User: The target is an AMED_5909 family protein from Actinokineospora, or possibly one domain of it: MKKVKEPRTLAEAHELLSPLCPGQDRPLAERLAFYRRSVQVYERIAEIDRAHHHEALYWVGRERAKAEEIEGRIRQQREVSGRVDSAG

The starting design is a 70-residue minibinder: DEFFKSYAAIKKAKSKEEIERALREFKEQRERELAQAKEEGDEEEVDFIKGGFNVEYWHLSEVAKKKLAQ

The predicted pose of the binder on its target:
């Protein structure tokens, strides 16, 4: 029961990830970790679920773009923190 | 993330009304985001929302259909 269920279809990936997605008010590091994991999940689906290959690739790109956006915000936060301590 | 939020809401829904509301709210939210991106002239965001909506809504509709079949 504690074993990570490896999704084998796009639908299973959505079911795994949807309850795990942190809200926008959660720390950026937590959100980044989620999107990095979701990229890995959808990349595997793209290799396994041939019927949904193009759809899985869309999700890889989507999650990757989200991760990149959050990485940029973390960098911005660090720059602001370096000038005036982050209020967090 | 509106997709994952809506997907989880449908999976946990306890009535047909909750399922249909989740689908409607997702569609309406994406429509608002699309209108805002168009107003701002953010063509990359417009394309992202349009392409993503087709894929996302299909998946939300599939899970909703399965819940309603129960």
């Amino acid at each position: 029961m504690k074993k990570v269920k490896e999704p084998r279809t796009l639908a299973e990936a959505h079911e795994l990830l949807s309850p795990l997605c942190p809200g926008q008010d959660r720390p950026l590091a937590e959100r980044l970790a989620f999107y990095r994991r979701s990229v890995q999940v959808y990349e595997r689906i793209a290799e396994i679920d041939r019927a949904h290959h193009h759809e899985a690739l869309y999700w890889v790109g989507r999650e990757r773009a989200k991760a990149e956006e959050i990485e940029g915000r973390i960098r911005q936060q660090r720059e602001v923190s370096g000038r005036v301590d982050s209020a967090g | 993330d509106e997709f994952f939020k809506s997907y989880a809401a449908i999976k946990k829904a306890k009535s047909k009304e909750e399922i249909e509301r989740a689908l409607r709210e997702f569609k309406e939210q994406r429509e608002r985001e699309l209108a805002q991106a168009k107003e701002e002239g953010d063509e990359e965001e417009v394309d992202f929302i349009k392409g993503g909506f087709n894929v996302e809504y299909w998946h939300l509709s599939e899970v909703a259909k399965k819940k309603l079949a129960q």

Where do they meet?

Model: Binder helix 1 lies along target His14, Glu15 and Ser18, while helix 3 covers target Tyr58 and Trp59 and reaches Arg62. All structures and binding changes here are computed, not measured.

User: Binder Phe3 rests against target His14 and Trp59. Does p.Phe3Thr weaken or strengthen the association?

Model: It weakens it greatly in the prediction, and no reliable pose emerges. Small, polar threonine probably cannot cover those two rings.

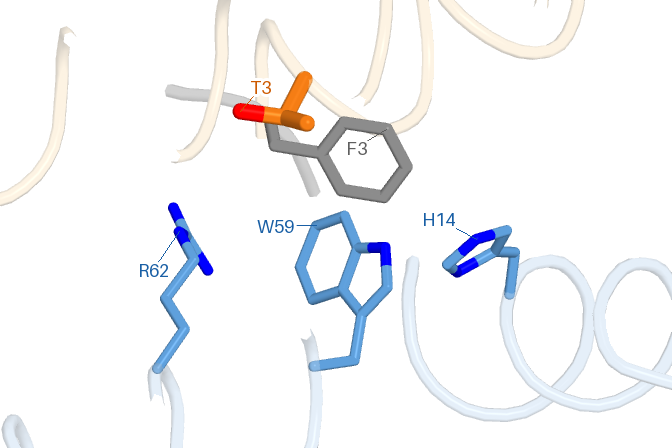
p.Phe3Thr near target His14, Trp59 and Arg62, with the old side chain gray, the new one orange and target residues blue. Only one of the repeated predictions is pictured each time, with dashes for its possible hydrogen bonds; the text goes by what most predictions agree on, which may be fewer bonds.

User: Binder Asp1, in a loop, hydrogen-bonds to target Tyr35 and forms a salt bridge with Arg62, near like-charged Glu63. Is the binder improved by p.Asp1Trp?

Model: It appears not; predicted binding worsens. The binder's placement becomes uncertain, perhaps because a bulky, neutral ring cannot replace the charge pair.

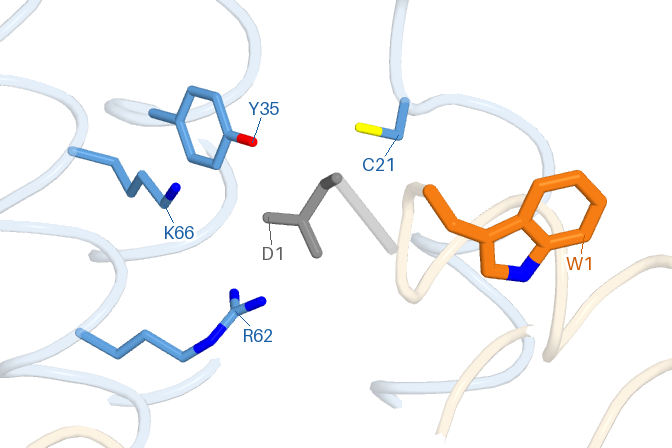
p.Asp1Trp laid onto the earlier pose, near target Tyr35 and Arg62.

User: Binder Glu56, on helix 3, touches target Trp59 and pairs with Arg62. Does p.Glu56Arg strengthen or weaken the complex?

Model: It sharply weakens the modelled complex, leaving no dependable arrangement. Reversing the charge likely turns attraction to target Arg62 into repulsion.

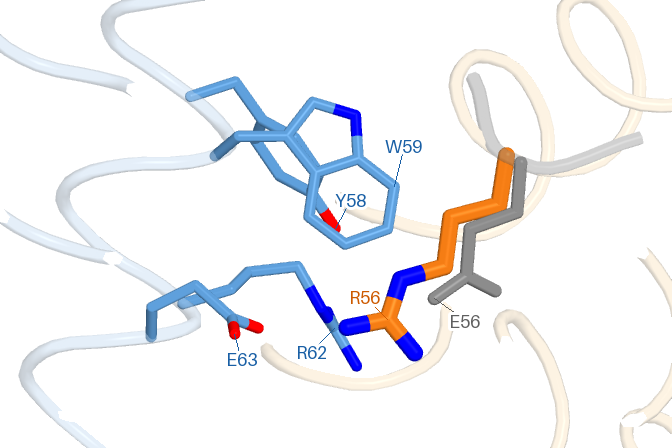
p.Glu56Arg beside target Trp59 and Arg62.

User: Binder Phe4, on helix 1, sits among target Leu17, Ser18, Cys21, Phe34 and Glu63. How does p.Phe4His look for binding?

Model: Promising: predicted binding improves, making this the best design so far. Histidine stays against target Ser18, Cys21 and Phe34 and hydrogen-bonds to Ser18 and Glu63. Binder Ala8 also reaches target Pro19, and binder His59 bonds to target His14. This partly polar pocket seems to prefer a ring that can form hydrogen bonds.

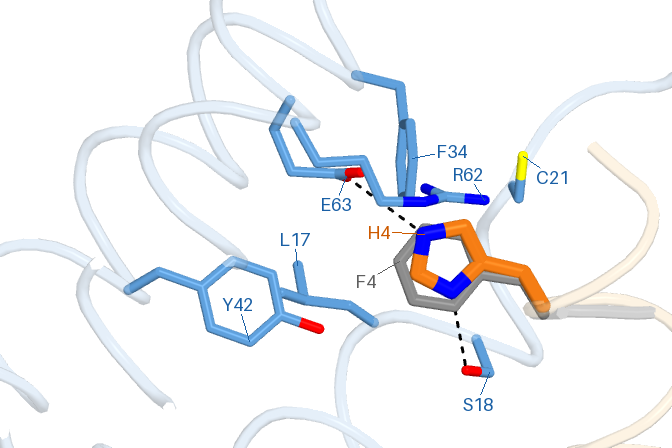
p.Phe4His among target Ser18, Cys21, Phe34 and Glu63.

User: Tell me whether p.Phe3Tyr, adding a hydroxyl to the ring against target His14 and Trp59, leaves binding better or worse than the best design so far.

Model: Worse, by prediction. Tyrosine keeps both contacts, but binder Ala8 loses target Pro19. Accommodating the hydroxyl may shift helix 1.

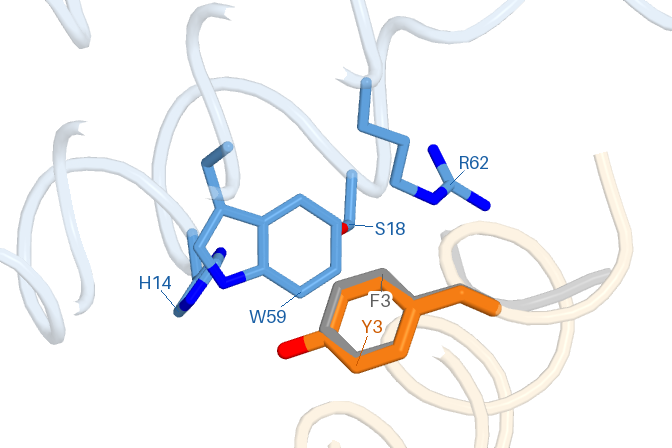
p.Phe3Tyr beside target His14 and Trp59.

User: What would you expect if p.Phe3Leu replaced that same ring on target His14 and Trp59?

Model: Expect much weaker binding, with no trustworthy pose. Leucine is hydrophobic but branched, which suggests that the flat aromatic shape matters here.

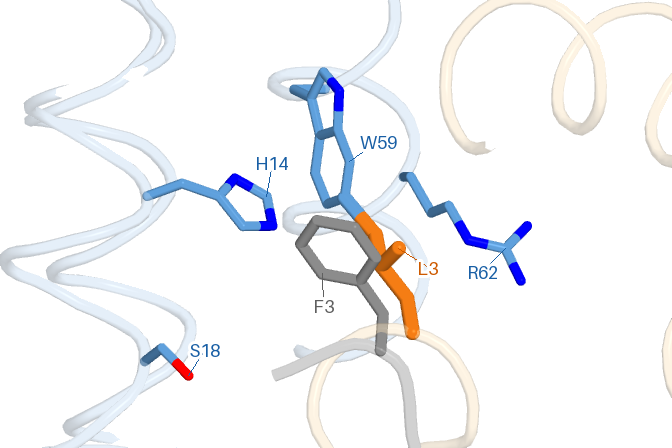
p.Phe3Leu beside target His14 and Trp59.

User: Binder Trp58, on helix 3, only grazes target Glu55. Does p.Trp58Arg weaken or strengthen the association?

Model: It strengthens the predicted association and is carried forward. Arginine forms a salt bridge with target Glu55, and binder Glu56 gains a hydrogen bond to target Tyr58. The charge pair may help, as may removing a bulky, little-used ring.

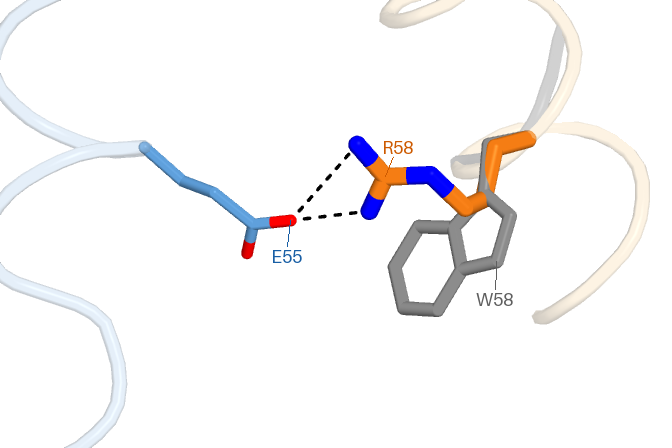
p.Trp58Arg beside target Glu55.

User: With that mutation in place, binder Phe3 still meets target His14 and Trp59. Is this binder improved by p.Phe3Tyr?

Model: It appears not; computed binding worsens greatly. Tyrosine holds both contacts and hydrogen-bonds to target His14, but binder Arg58 loses its salt bridge and binder His59 leaves target Leu10. The new bond seems to come at the expense of how helix 3 sits.

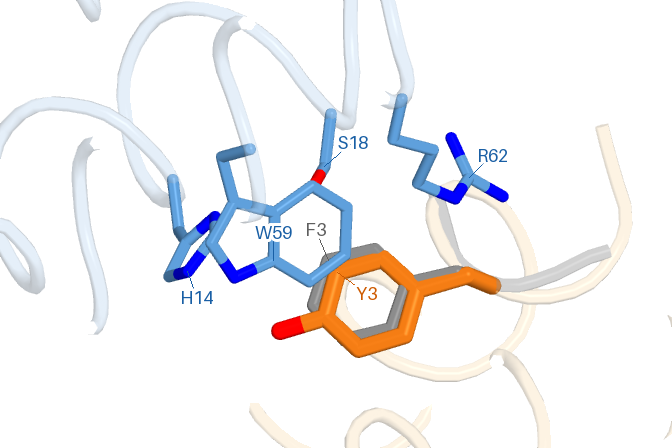
p.Phe3Tyr with target His14, Ser18, Trp59 and Arg62.

User: Binder Lys38, on helix 2, has no lasting contact with the target. Does p.Lys38Glu strengthen or weaken the complex?

Model: It does neither in the prediction, so lysine stays. Glutamate finds no steady partner either, and the position is probably too distant for its charge to matter.

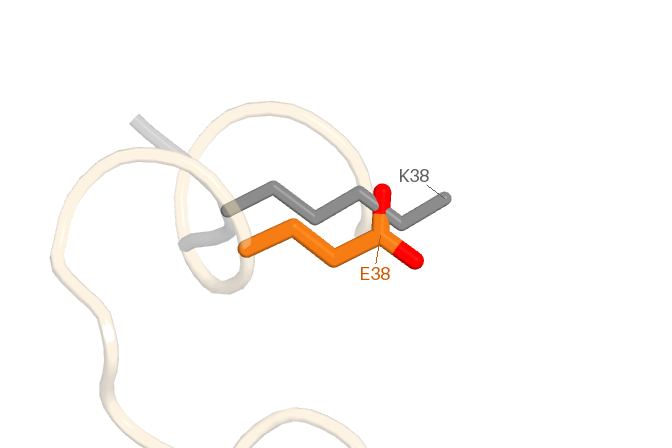
p.Lys38Glu, with no target residue near enough to draw.

User: Binder Tyr7, on helix 1, lies across target His14, Glu15 and Ser18. How does p.Tyr7Lys look?

Model: Poor; predicted binding deteriorates badly, and the binder has no clear placement. Lysine could in principle pair with target Glu15, but the ring's broad surface apparently counts for more.

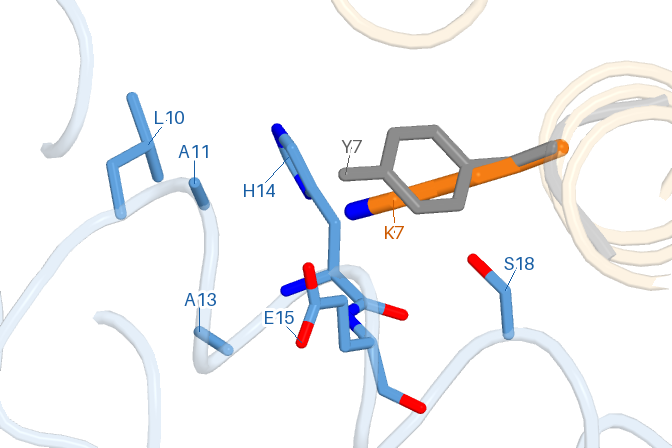
p.Tyr7Lys laid onto the earlier pose, near target His14, Glu15 and Ser18.

User: Binder Glu56 now touches target Tyr58 and Trp59, hydrogen-bonding to the former and pairing with Arg62. Tell me whether p.Glu56Leu leaves binding better or worse.

Model: Far worse, as modelled. Leucine retains only target Trp59, while binder His59 loses its contact with target Leu10 and its bond to His14. Hydrophobic contact alone seems a poor substitute for the carboxylate's polar interactions.

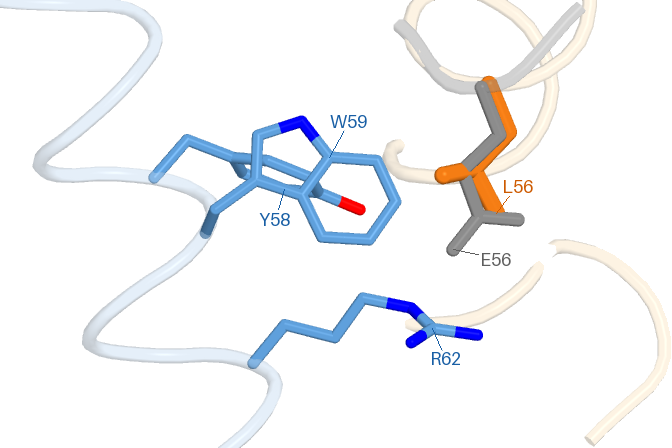
p.Glu56Leu beside target Tyr58, Trp59 and Arg62.

User: Binder His59, on helix 3, contacts target Leu10 and Trp59 and hydrogen-bonds to His14. What would you expect from p.His59Ser?

Model: Expect stronger binding, probably; this becomes the best design so far. Serine hydrogen-bonds to target Glu55, which binder Val55 now touches too. Binder Asp1 loses target Cys21, and binder Glu56 its bond to target Tyr58. A smaller polar residue may let helix 3 settle toward target Glu55, outweighing those losses.

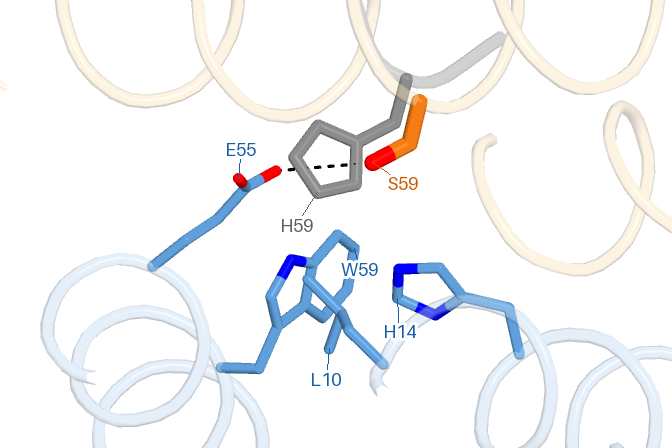
p.His59Ser among target Leu10, His14, Glu55 and Trp59.

User: Does p.Phe3Ala, removing the ring that covers target His14 and Trp59, weaken or strengthen the association?

Model: It weakens it severely in the prediction, with no convincing pose. A lone methyl group presumably leaves a gap against both target rings.

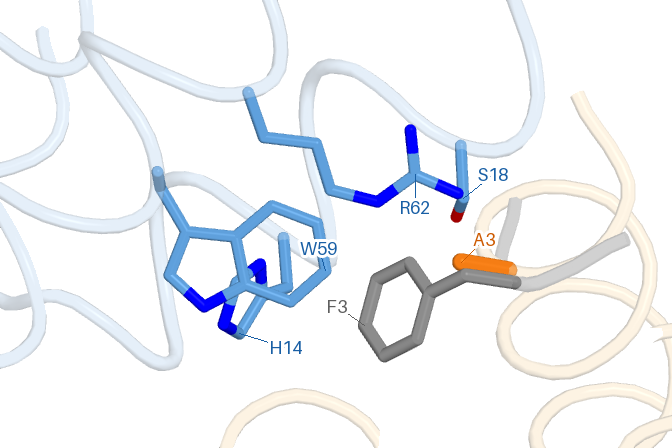
p.Phe3Ala beside target His14 and Trp59.

User: In the current model, binder Arg58 only brushes target Glu55. Is the binder improved by p.Arg58Gly?

Model: It appears not; predicted binding is about the same, and arginine stays. Glycine makes no stable contact, and binder Val55 loses target Trp59. This trial suggests the earlier gain owes more to removing tryptophan than to adding a salt bridge.

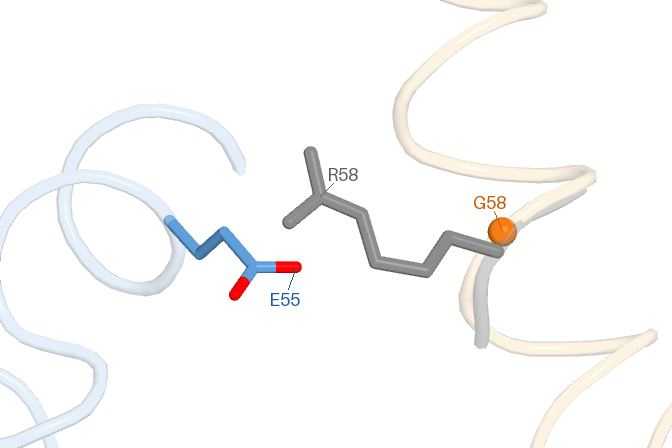
p.Arg58Gly beside target Glu55.

User: In the design carrying Ser59, does p.Phe3Leu, at the contact with target His14 and Trp59, strengthen or weaken the complex?

Model: It greatly weakens the computed complex. Leucine reaches target Trp59 but not His14. Binder Asp1 loses target Tyr35 and binder Val55 loses target Trp59, although binder Glu56 regains target Tyr58. The phenyl ring likely helps hold neighbouring contacts in place.

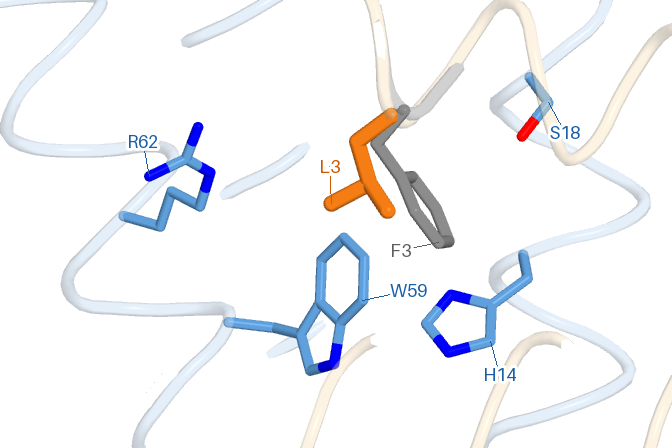
p.Phe3Leu with target His14, Ser18, Trp59 and Arg62.

User: Binder Asp1 touches and hydrogen-bonds to target Tyr35 and pairs with Arg62. How does p.Asp1Glu look?

Model: Poor; predicted binding falls steeply. Glutamate keeps the bond to target Tyr35 and adds one to Gln24, but pairs with Arg31 instead of Arg62. Binder Glu56 also bonds to target Tyr58. These contacts do not readily explain so large a drop, though aspartate's shorter reach may be what secures target Arg62.

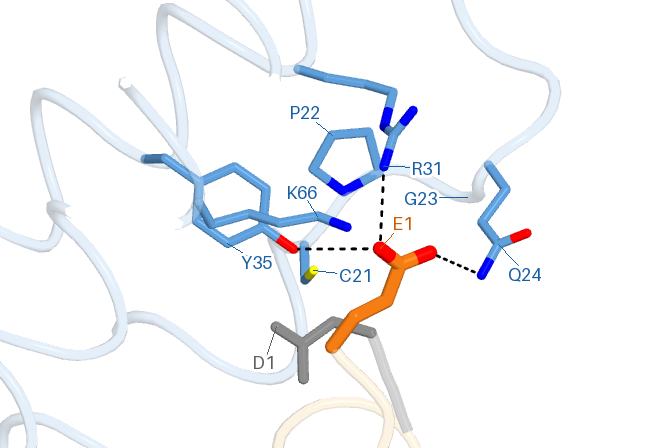
p.Asp1Glu near target Gln24, Arg31 and Tyr35.

User: Binder Lys11, on helix 1, leans on target Glu15 and forms a salt bridge with it. Tell me whether p.Lys11Leu leaves binding better or worse.

Model: Better, by prediction, and the mutation is kept. Leucine still touches target Glu15 and adds Pro19. An exposed salt bridge often contributes little because water competes for the charges, so covering the nonpolar proline ring may be worth more.

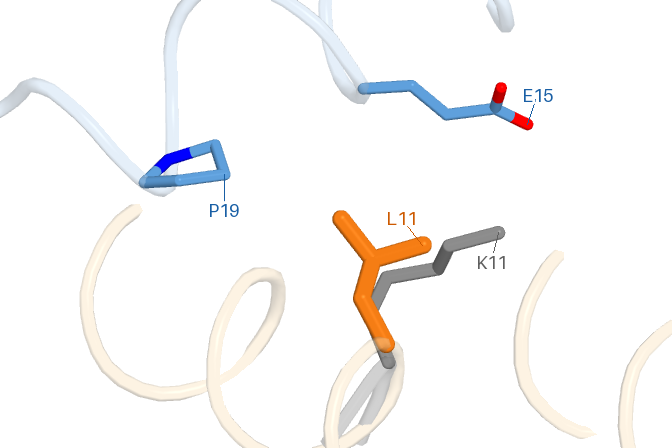
p.Lys11Leu beside target Glu15 and Pro19.

User: Binder Glu56 rests on target Trp59 and pairs with Arg62. What would you expect from p.Glu56Tyr?

Model: Expect weaker binding, likely, so glutamate stays. Tyrosine contacts target Tyr58, Trp59 and Arg62, hydrogen-bonding to Tyr58 and Arg62. Binder Asp1 gains target Cys21, and binder Arg30 no longer sits near target Arg62. Even so, these changes apparently cannot make up for the lost salt bridge.

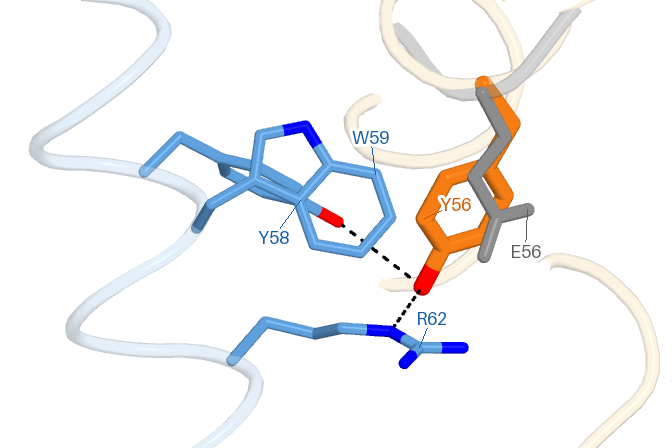
p.Glu56Tyr beside target Tyr58, Trp59 and Arg62.

User: Which design is best overall?

Model: The one carrying p.Phe4His + p.Lys11Leu + p.Trp58Arg + p.His59Ser: DEFHKSYAAILKAKSKEEIERALREFKEQRERELAQAKEEGDEEEVDFIKGGFNVEYRSLSEVAKKKLAQ

It is predicted to bind far better than the start, with a confidently modelled interface. In that model, binder Ser59 hydrogen-bonds to target His14 and Glu55, binder Arg58 pairs with target Glu55, and binder Lys66 pairs with target Glu15.

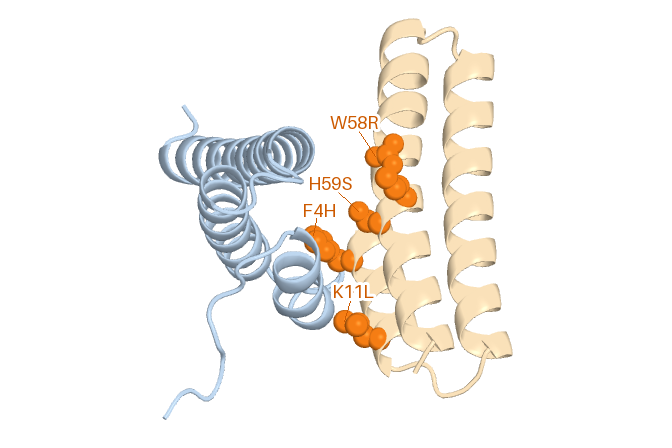
The final complex, with the target pale blue, the binder pale orange and the mutated side chains as orange spheres.

User: What does this target want from a binder?

Model: On helix 1, the predictions favor phenylalanine at binder position 3, against target His14 and Trp59, and tyrosine at 7, across target His14, Glu15 and Ser18. They also favor a hydrogen-bonding histidine at 4, between target Ser18 and Glu63, and leucine at 11, against target Pro19.

Target Arg62 appears to want acidic partners, namely binder Asp1 and Glu56. Further along helix 3, small, polar serine suits binder position 59, while 58 does about equally well with arginine or glycine.

The predictions argue against shrinking or hydroxylating binder Phe3, putting lysine at 7, enlarging Asp1, removing the negative charge at 56 or keeping tryptophan at 58. Extra hydrogen bonds seem not to pay when they displace the contacts that already hold the binder in place.